Mutations in a nanobody designed against S-adenosylmethionine decarboxylase proenzyme

The target was a bacterial S-adenosylmethionine decarboxylase proenzyme.

Target sequence: MKALGSHLILELYSCPAALLDDPQHVASVMTSAVEASGATLIKPFFHQFAPQGVSGVIIISESHFTIHTWPEYGYAAVDVFTCGDVIDMDVAAQTLRDGFRAQSIQKMMFSRGMLDLPPEMIKHKPDAQALPLPVEN

Starting nanobody, numbered sequentially along the chain: EVQLVESGGGLVQPGGSLTLSCAASGFSISNYYMAWYRQAPGKKRELVAGISRKGVPFYMDSVKGRFTISRDNAKNSVYLQMNSLRAEDTAVYYCAAINVDGEFTEYWGQGTLVTVSS

A model of the two together, with the target as the first chain:
């Protein structure tokens, strides 16, 4: 049975609160995870909550990365959803762990879009088109 | 016109040092998180170091203890001091400015090449 996509659920534990409560740092680490894993960034959005905590999403060519931080618990929840094979999920997880200095992580991978169709009727989308990253200005 | 212009790259032997500079024009870096990224041959671009608007630095594990990021808002510039360079530090280094308080704003420089070889 073929799936339409893959979903990484990543738990980041024991992160320094200051790294989780700085929306600019959160954006920088998330951008690095997108690029280092081979994803193509399309549109990001980050919101800081009072009294603390950051939520963010990066739309990528292959779907999205999301994060929500709880600085008060040193914890961040990250989702990486992709409909292609371009993204290196291990590189994404390592980048996020290092960028938020998590002392431990837990990761789970799920197949998404498990369709009740014969495998021969399920076509994968073409490889996600890698739009040029903004590496040239 | 907004620009970030990196300089200071070059050829250096392992164990050597370089200082990279990034000069901003057309905007003030005082309200921006400033960062250095790098892209090694055959690899994707990755974060190296960042520095908050309040001057608090951050380093990825691969460079911590060897690199020092700093900013001078009066000169509208950010710097990366690279010590104890290794062959794996060979890359094009990019300066970036990031602000997410309103609309996401992200500026990138053109890059400067650092080559570490015997």
């Amino acid at each position: 049975m073929k799936a339409l996509g893959s979903h990484l659920i990543l738990e980041l534990y024991s992160c320094p609160a200051a790294l989780l409560d700085d929306p600019q740092h959160v954006a920088s680490v998330m951008t690095s995870a997108v690029e280092a894993s081979g994803a193509t960034l399309i549109k990001p959005f980050f919101h800081q909550f009072a009294p603390q905590g950051v939520s963010g999403v990066i739309i990528i060519s292959e779907s999205h990365f999301t994060i929500h931080t709880w600085p008060e618990y040193g914890y961040a929840a990250v989702d990486v959803f992709t409909c292609g094979d371009v993204i290196d999920m291990d590189v994404a997880a390592q980048t996020l762990r290092d960028g938020f200095r998590a002392q431990s992580i837990q990761k789970m991978m799920f197949s998404r879009g498990m369709l009740d169709l014969p495998p021969e009727m399920i076509k994968h989308k073409p490889d996600a088109q890698a739009l040029p990253l903004p590496v040239e200005n | 016109e907004v620009q970030l212009v990196e300089s200071g790259g070059g050829l250096v032997q392992p164990g050597g040092s370089l200082t990279l500079s990034c000069a901003a024009s057309g905007f003030s870096i005082s309200n921006y998180y400033m960062a250095w990224y790098r892209q090694a041959p055959g690899k994707k671009r990755e974060l190296v170091a960042g520095i908050s608007r309040k001057g608090v630095p951050f380093y990825m594990d691969s460079v911590k203890g060897r690199f020092t990021i700093s900013r001078d808002n009066a000169k509208n510039s950010v710097y990366l001091q690279m010590n104890s360079l290794r062959a794996e530090d060979t890359a094009v280094y990019y300066c970036a400015a990031i602000n997410v308080d309103g609309e996401f704003t992200e500026y990138w420089g053109q890059g400067t090449l650092v080559t570490v070889s015997s």

All structures and binding effects described here were predicted by computation, and none was measured in a laboratory.

In the first trial, the binder with E103T was predicted to match its parent, the starting design. Neither the glutamate nor the threonine at this CDR3 position kept a steady contact with the target, so the lost charge probably had little bearing on the interface. The mutation was not carried forward.

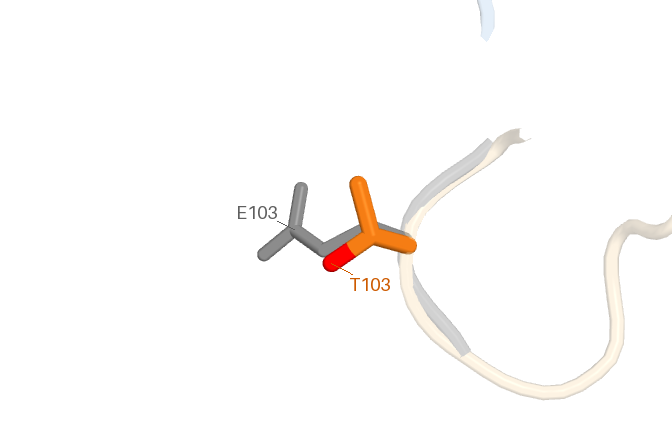
Close-up of E103T, with the old side chain gray and the new one orange; target residues, blue in these close-ups, are too distant to be drawn here. The close-ups each come from a single predicted structure, whose polar contacts are dashed; the description keeps to bonds found in a majority of the models.

The next trial was F58Y, in CDR2, and the computed verdict was a severely impaired binder. The phenylalanine had rested against target L19, H25, G99 and R101. Tyrosine kept target L19 and H25 and formed a hydrogen bond to target D22, but lost the rest. The backbone hydrogen bond between binder Y59 and target R101 also disappeared, as did the packing of binder Y37 against target S32. The added hydroxyl may have shifted the ring in a site with little room to spare, at a cost the new hydrogen bond could not repay. F58 was retained.

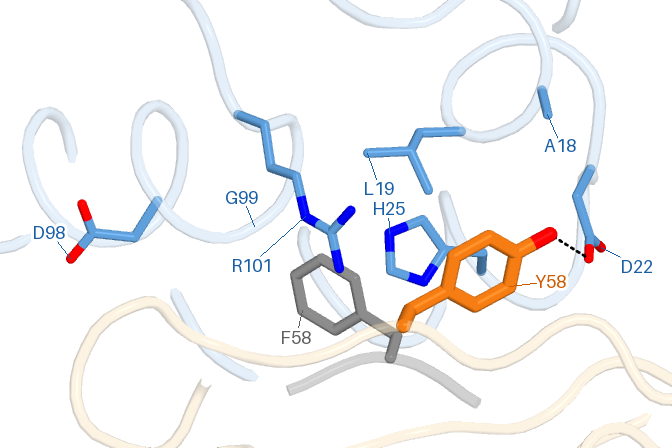
Close-up of F58Y with target residues including L19, D22, H25, G99 and R101.

According to the prediction, Y33S in CDR1 was likely to diminish binding greatly. The parent's tyrosine lay along Q24, H25 and S28 of a target helix and hydrogen-bonded to H25. The serine variant could not be placed on the target with confidence, so its contacts were unknown. Serine keeps a hydroxyl but has neither the reach nor the flat surface of tyrosine, a plausible reason for the loss. The parent was unchanged.

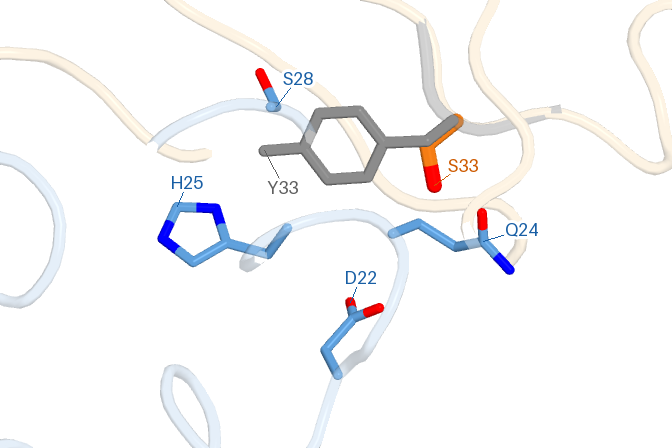
Close-up of Y33S, laid onto the parent's pose, with target D22, Q24, H25 and S28.

The V100T mutation in CDR3 seemed to help predicted binding. Valine had packed against target P23, Q24 and F46. Threonine gave up F46, stayed against P23 and Q24, and added a hydrogen bond to Q24. Elsewhere, binder D101 lost its own hydrogen bond to target Q24, binder F104 met target A27, and binder D61 gained a backbone hydrogen bond to target D98. Replacing a methyl with a hydroxyl may have suited the glutamine's amide while preserving shape, although with contacts both gained and lost the cause was uncertain. This variant became the parent.

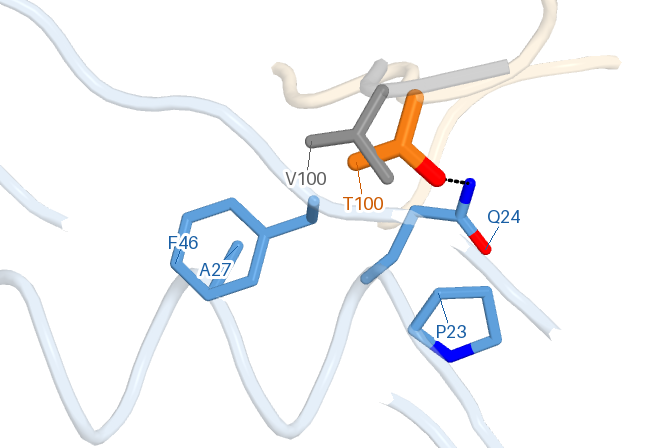
Close-up of V100T with target P23, Q24, A27 and F46.

With Y33A, computed binding came out far weaker than for the new parent. Alanine reached only target Q24, giving up the tyrosine's packing on target H25 and S28 and its hydrogen bond to H25. The effects spread into the binder's framework, where Y37 lost its hydrogen bond to the backbone of target S28, K44 left target A36, and L47 left target V29. New contacts from binder Y37 and L47 to target S32, and from binder V56 to target L19, did not compensate. The pattern suggested that the ring helped seat the whole binder, and the mutation was dropped.

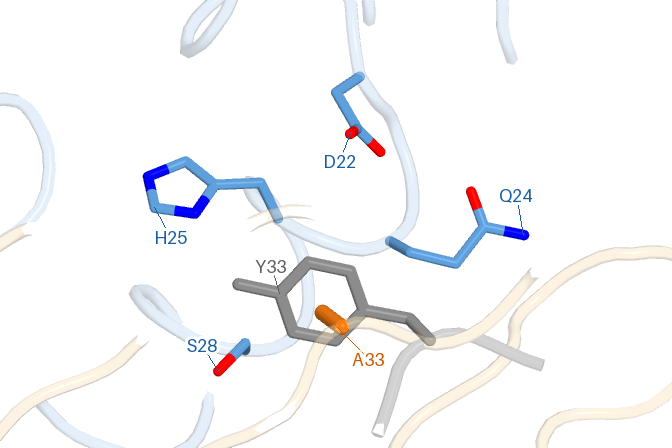
Close-up of Y33A with target D22, Q24, H25 and S28.

Applied to the same parent, Y33L was predicted to disfavor binding strongly. No reliable arrangement of the complex emerged. Leucine offers substantial nonpolar surface, but it is not flat and its side chain cannot hydrogen-bond to target H25. Hydrophobic bulk alone appeared insufficient here, and tyrosine stayed.

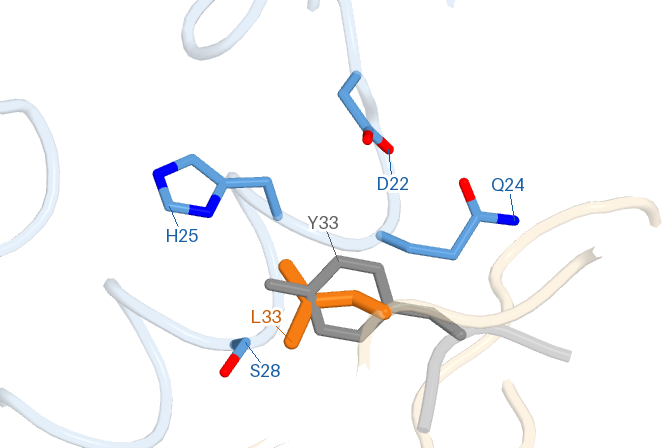
Close-up of Y33L with target D22, Q24, H25 and S28.

The binder with Y33V was predicted to underperform the parent by a wide margin. Its placement on the target was again uncertain, so contacts could not be compared. A short, branched valine presumably could not span target Q24, H25 and S28 as tyrosine had, and it was set aside. Serine, alanine, leucine and valine all lacked both the ring and a far-reaching hydroxyl, so these trials did not separate the two features.

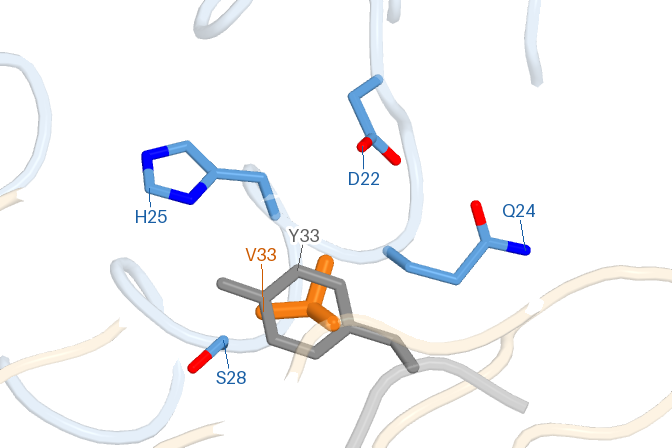
Close-up of Y33V with target D22, Q24, H25 and S28.

For Y59W, in CDR2, the computed verdict was an improved binder. Both residues made a backbone hydrogen bond with target R101, and the larger indole gained no target contact. The only other difference was the loss of the backbone hydrogen bond between binder D61 and target D98. The contacts therefore did not explain the gain. Y59W was carried forward alongside V100T.

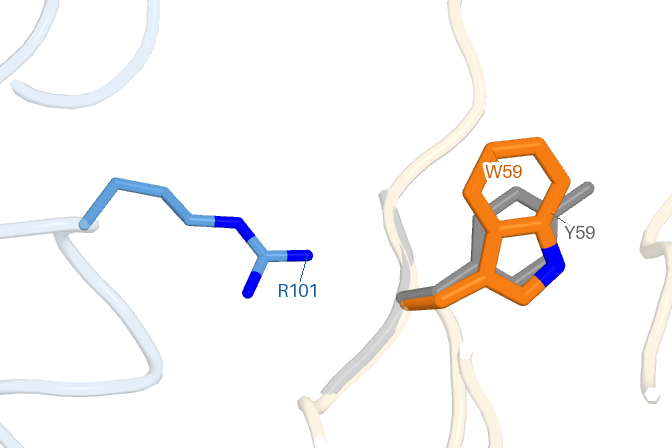
Close-up of Y59W with target R101.

The modelling indicated that I98H, in CDR3, was likely to weaken binding sharply. Isoleucine had lain against target Q24 and S28, whereas histidine kept only S28. Even polar residues present carbon surface, and a branched aliphatic side chain may have fitted this part of the helix better than a flat, polar imidazole, which is costly to bury without a hydrogen-bonding partner. The parent kept I98.

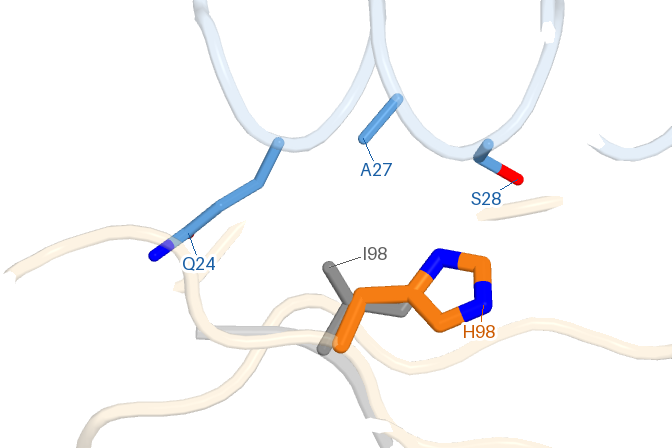
Close-up of I98H with target Q24, A27 and S28.

The reversion T100V seemed to do little or nothing to predicted binding. Valine lost the threonine's hydrogen bond to target Q24 but regained target F46. Binder D101 recovered its hydrogen bond to target Q24, while binder I98 stopped packing against that residue. These exchanges may have roughly cancelled. The earlier advantage of threonine was not reproduced with W59 in the binder, so it may have been modest or dependent on context. T100 remained in the parent.

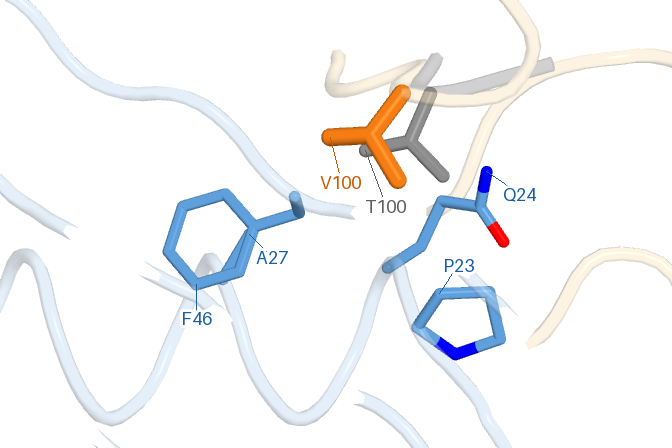
Close-up of T100V with target P23, Q24, A27 and F46.

With E106L, in CDR3, predicted binding came out far stronger than for the parent. Glutamate and leucine each only grazed target T31, so the contacts did not account for so large an effect. A carboxylate at the rim of an interface can pay a penalty for losing water without gaining a partner, and leucine might have relieved that cost or steadied the loop. Either explanation was conjecture. The parent now carried Y59W + V100T + E106L.

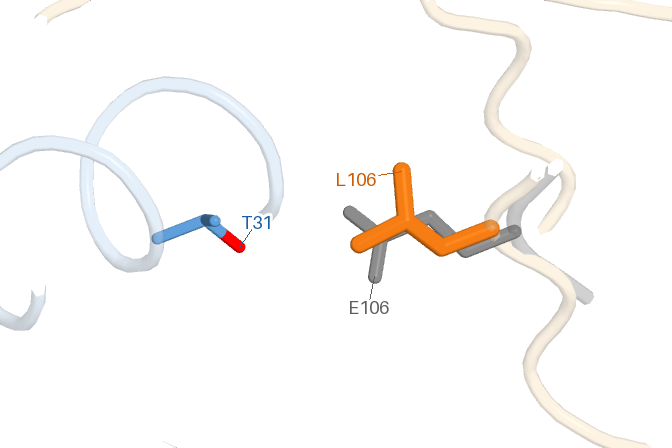
Close-up of E106L with target T31.

Introduced into this parent, N99V was computed to disfavor binding. This CDR3 residue made only glancing contact with target Q24 before and after, leaving no clear explanation at the interface. Because it sat between binder I98 and T100, which both engaged the target, a nonpolar side chain branched close to the backbone may have disturbed the loop. The mutation was not kept.

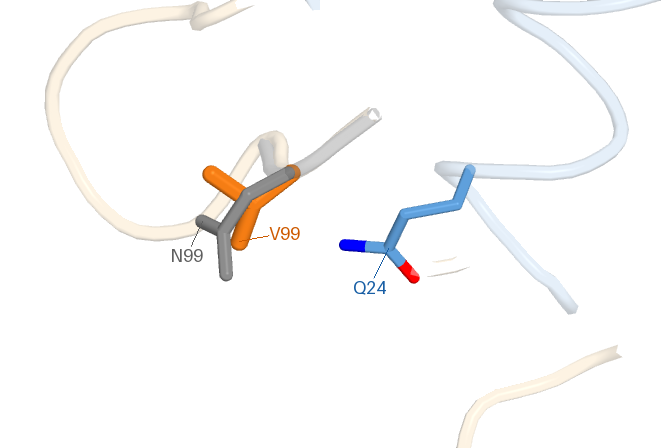
Close-up of N99V with target Q24.

The binder with T100R fell short of the parent in predicted binding. In this parent, threonine hydrogen-bonded to target Q24 and packed against target Q24 and F46, whereas arginine merely brushed Q24. Binder Y33 also lost target S28, and binder F104 exchanged target P44 for P23. A new salt bridge from binder E103 to target K43 and a backbone hydrogen bond between binder I98 and target Q24 did not make up the difference. The long, charged side chain probably forced the loop to rearrange, and threonine was retained.

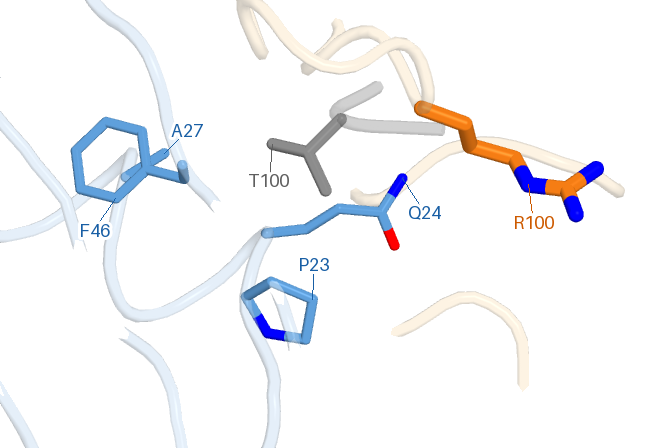
Close-up of T100R with target P23, Q24, A27 and F46.

The trial of F58N returned a prediction of impaired binding. Asparagine held on to target H25 but lost the phenylalanine's contacts with target L19, G99 and R101, and binder W59 lost its backbone hydrogen bond to target R101. That backbone link had also vanished with F58Y, suggesting that a well-fitted phenyl ring held the neighboring chain in place. A small amide apparently could not fill the same space, and F58 stayed.

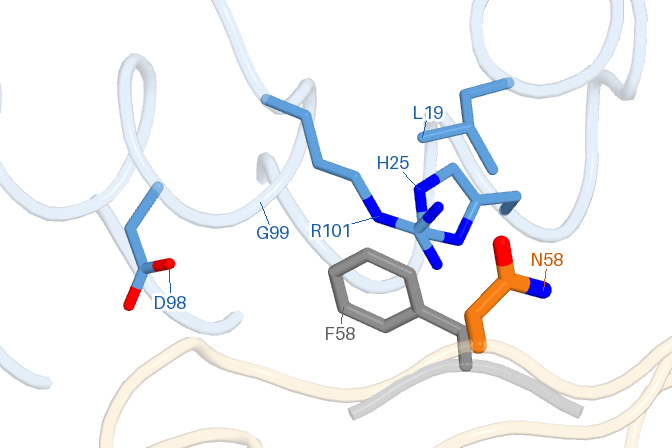
Close-up of F58N with target L19, H25, D98, G99 and R101.

By the calculation, D101H in CDR3 probably had no effect on binding. The aspartate was by now only marginally in touch with target Q24, and histidine made no lasting target contact. With binder T100 supplying a hydrogen bond to that glutamine, there seemed to be little for the aspartate to lose. The parent was left as it was.

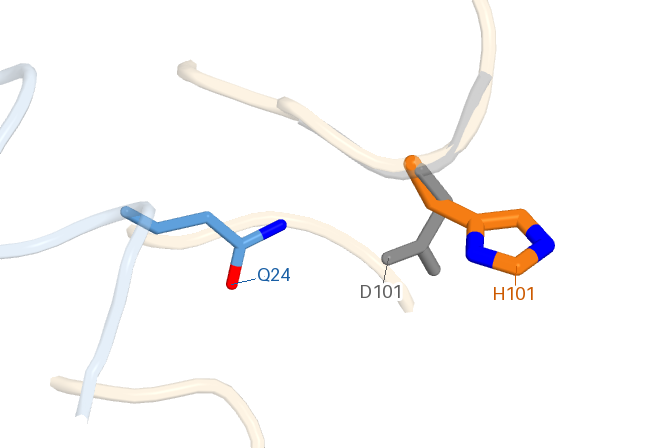
Close-up of D101H with target Q24.

The W59Q mutation appeared to make no difference to modelled binding. Glutamine preserved the backbone hydrogen bond with target R101. Binder D61 gained a salt bridge to that arginine, but binder K64 also came to rest against it, bringing like charges together, and these effects may have offset each other. An aromatic ring thus seemed dispensable at binder position 59, and the earlier advantage of tryptophan over tyrosine remained unexplained. W59 was kept.

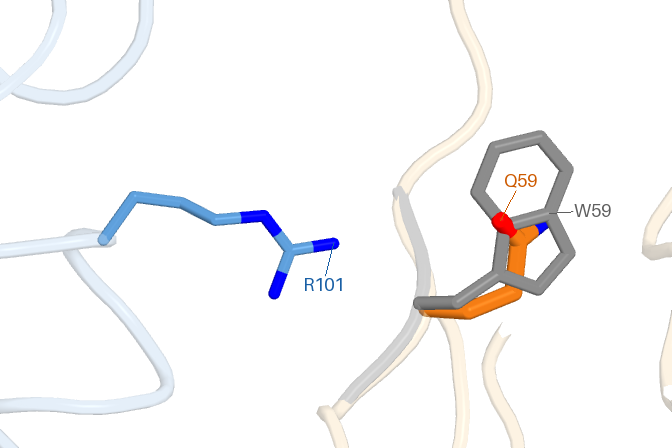
Close-up of W59Q with target R101.

With T100M, predicted binding came out weaker than for the parent. Methionine lay against target P23, Q24 and F46 but could not keep the threonine's hydrogen bond to Q24. Valine had touched the same residues without penalty in an earlier parent, so that missing bond was unlikely to be the whole cause. Together with the arginine result, this pointed to a preference for a compact, branched side chain. The mutation was dropped.

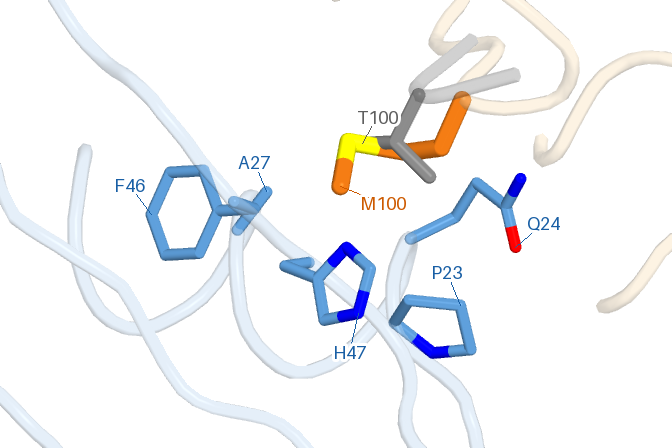
Close-up of T100M with target P23, Q24, A27, F46 and H47.

Applied to the parent, N99S was predicted to be neutral for binding. Serine, like asparagine, only skimmed target Q24. Its acceptance where valine had done harm was consistent with the loop preferring a small polar residue, though the contacts did not distinguish them. The parent kept N99.

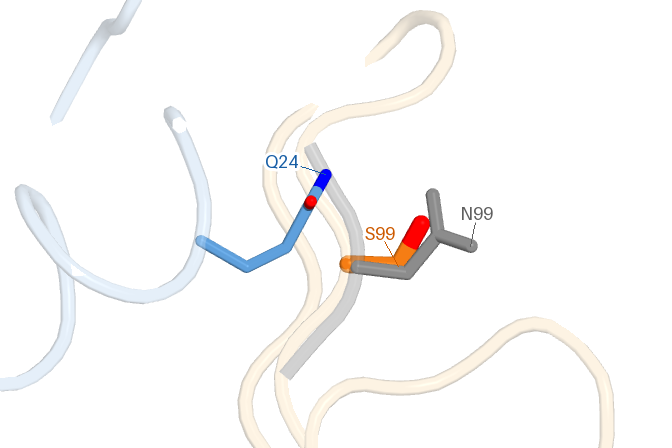
Close-up of N99S with target Q24.

The best design overall carried Y59W + V100T + E106L. It was predicted to bind far better than the starting nanobody, and its interface was modelled with confidence.

Final sequence: EVQLVESGGGLVQPGGSLTLSCAASGFSISNYYMAWYRQAPGKKRELVAGISRKGVPFWMDSVKGRFTISRDNAKNSVYLQMNSLRAEDTAVYYCAAINTDGEFTLYWGQGTLVTVSS

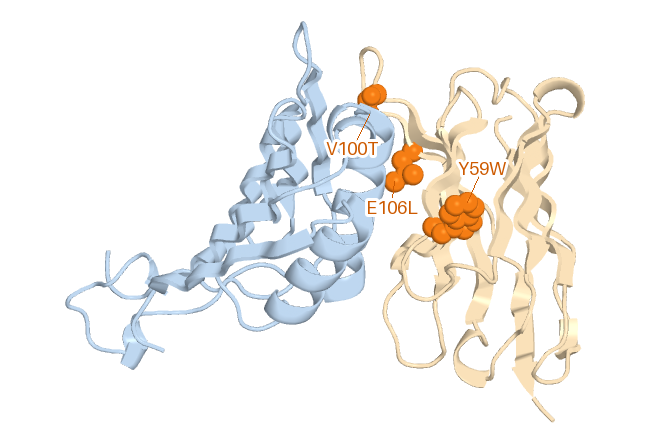
The whole final complex, with the target pale blue, the binder pale orange and the side chains that differ from the start (W59, T100 and L106) as orange spheres.

Against this target, the predictions favored close-fitting side chains around the helix bearing Q24, H25 and S28. Binder Y33 covered those residues and hydrogen-bonded to H25, binder I98 supplied aliphatic packing against target Q24 and S28, and binder F58 set a plain phenyl ring among target L19, H25, G99 and R101. Every replacement tried at these positions lowered predicted binding. Binder position 100 was best served by a compact threonine or valine near target Q24 and F46. At binder position 106, leucine was strongly favored over glutamate despite minimal contact. At binder position 59, tryptophan was favored over tyrosine and matched by glutamine, each keeping the backbone link to target R101.

Other parts of the modelled interface were never varied, so their preferences remained untested. In the binder's framework, Y37 hydrogen-bonded to target S28, K44 lay against target A36 and G38, R45 formed a salt bridge with target E35, L47 engaged target V29 and S32, and M60 rested on target D98 and G99. In CDR3, F104 covered target A27, P44 and F46.

In the binder, the predictions argued against small or aliphatic residues at 33, an added hydroxyl or a small amide at 58, histidine at 98, valine at 99 and long side chains at 100. They tolerated serine at 99, histidine at 101 and threonine at 103. Overall, they favored preserving the aromatic and aliphatic center of the interface and making changes at its edges.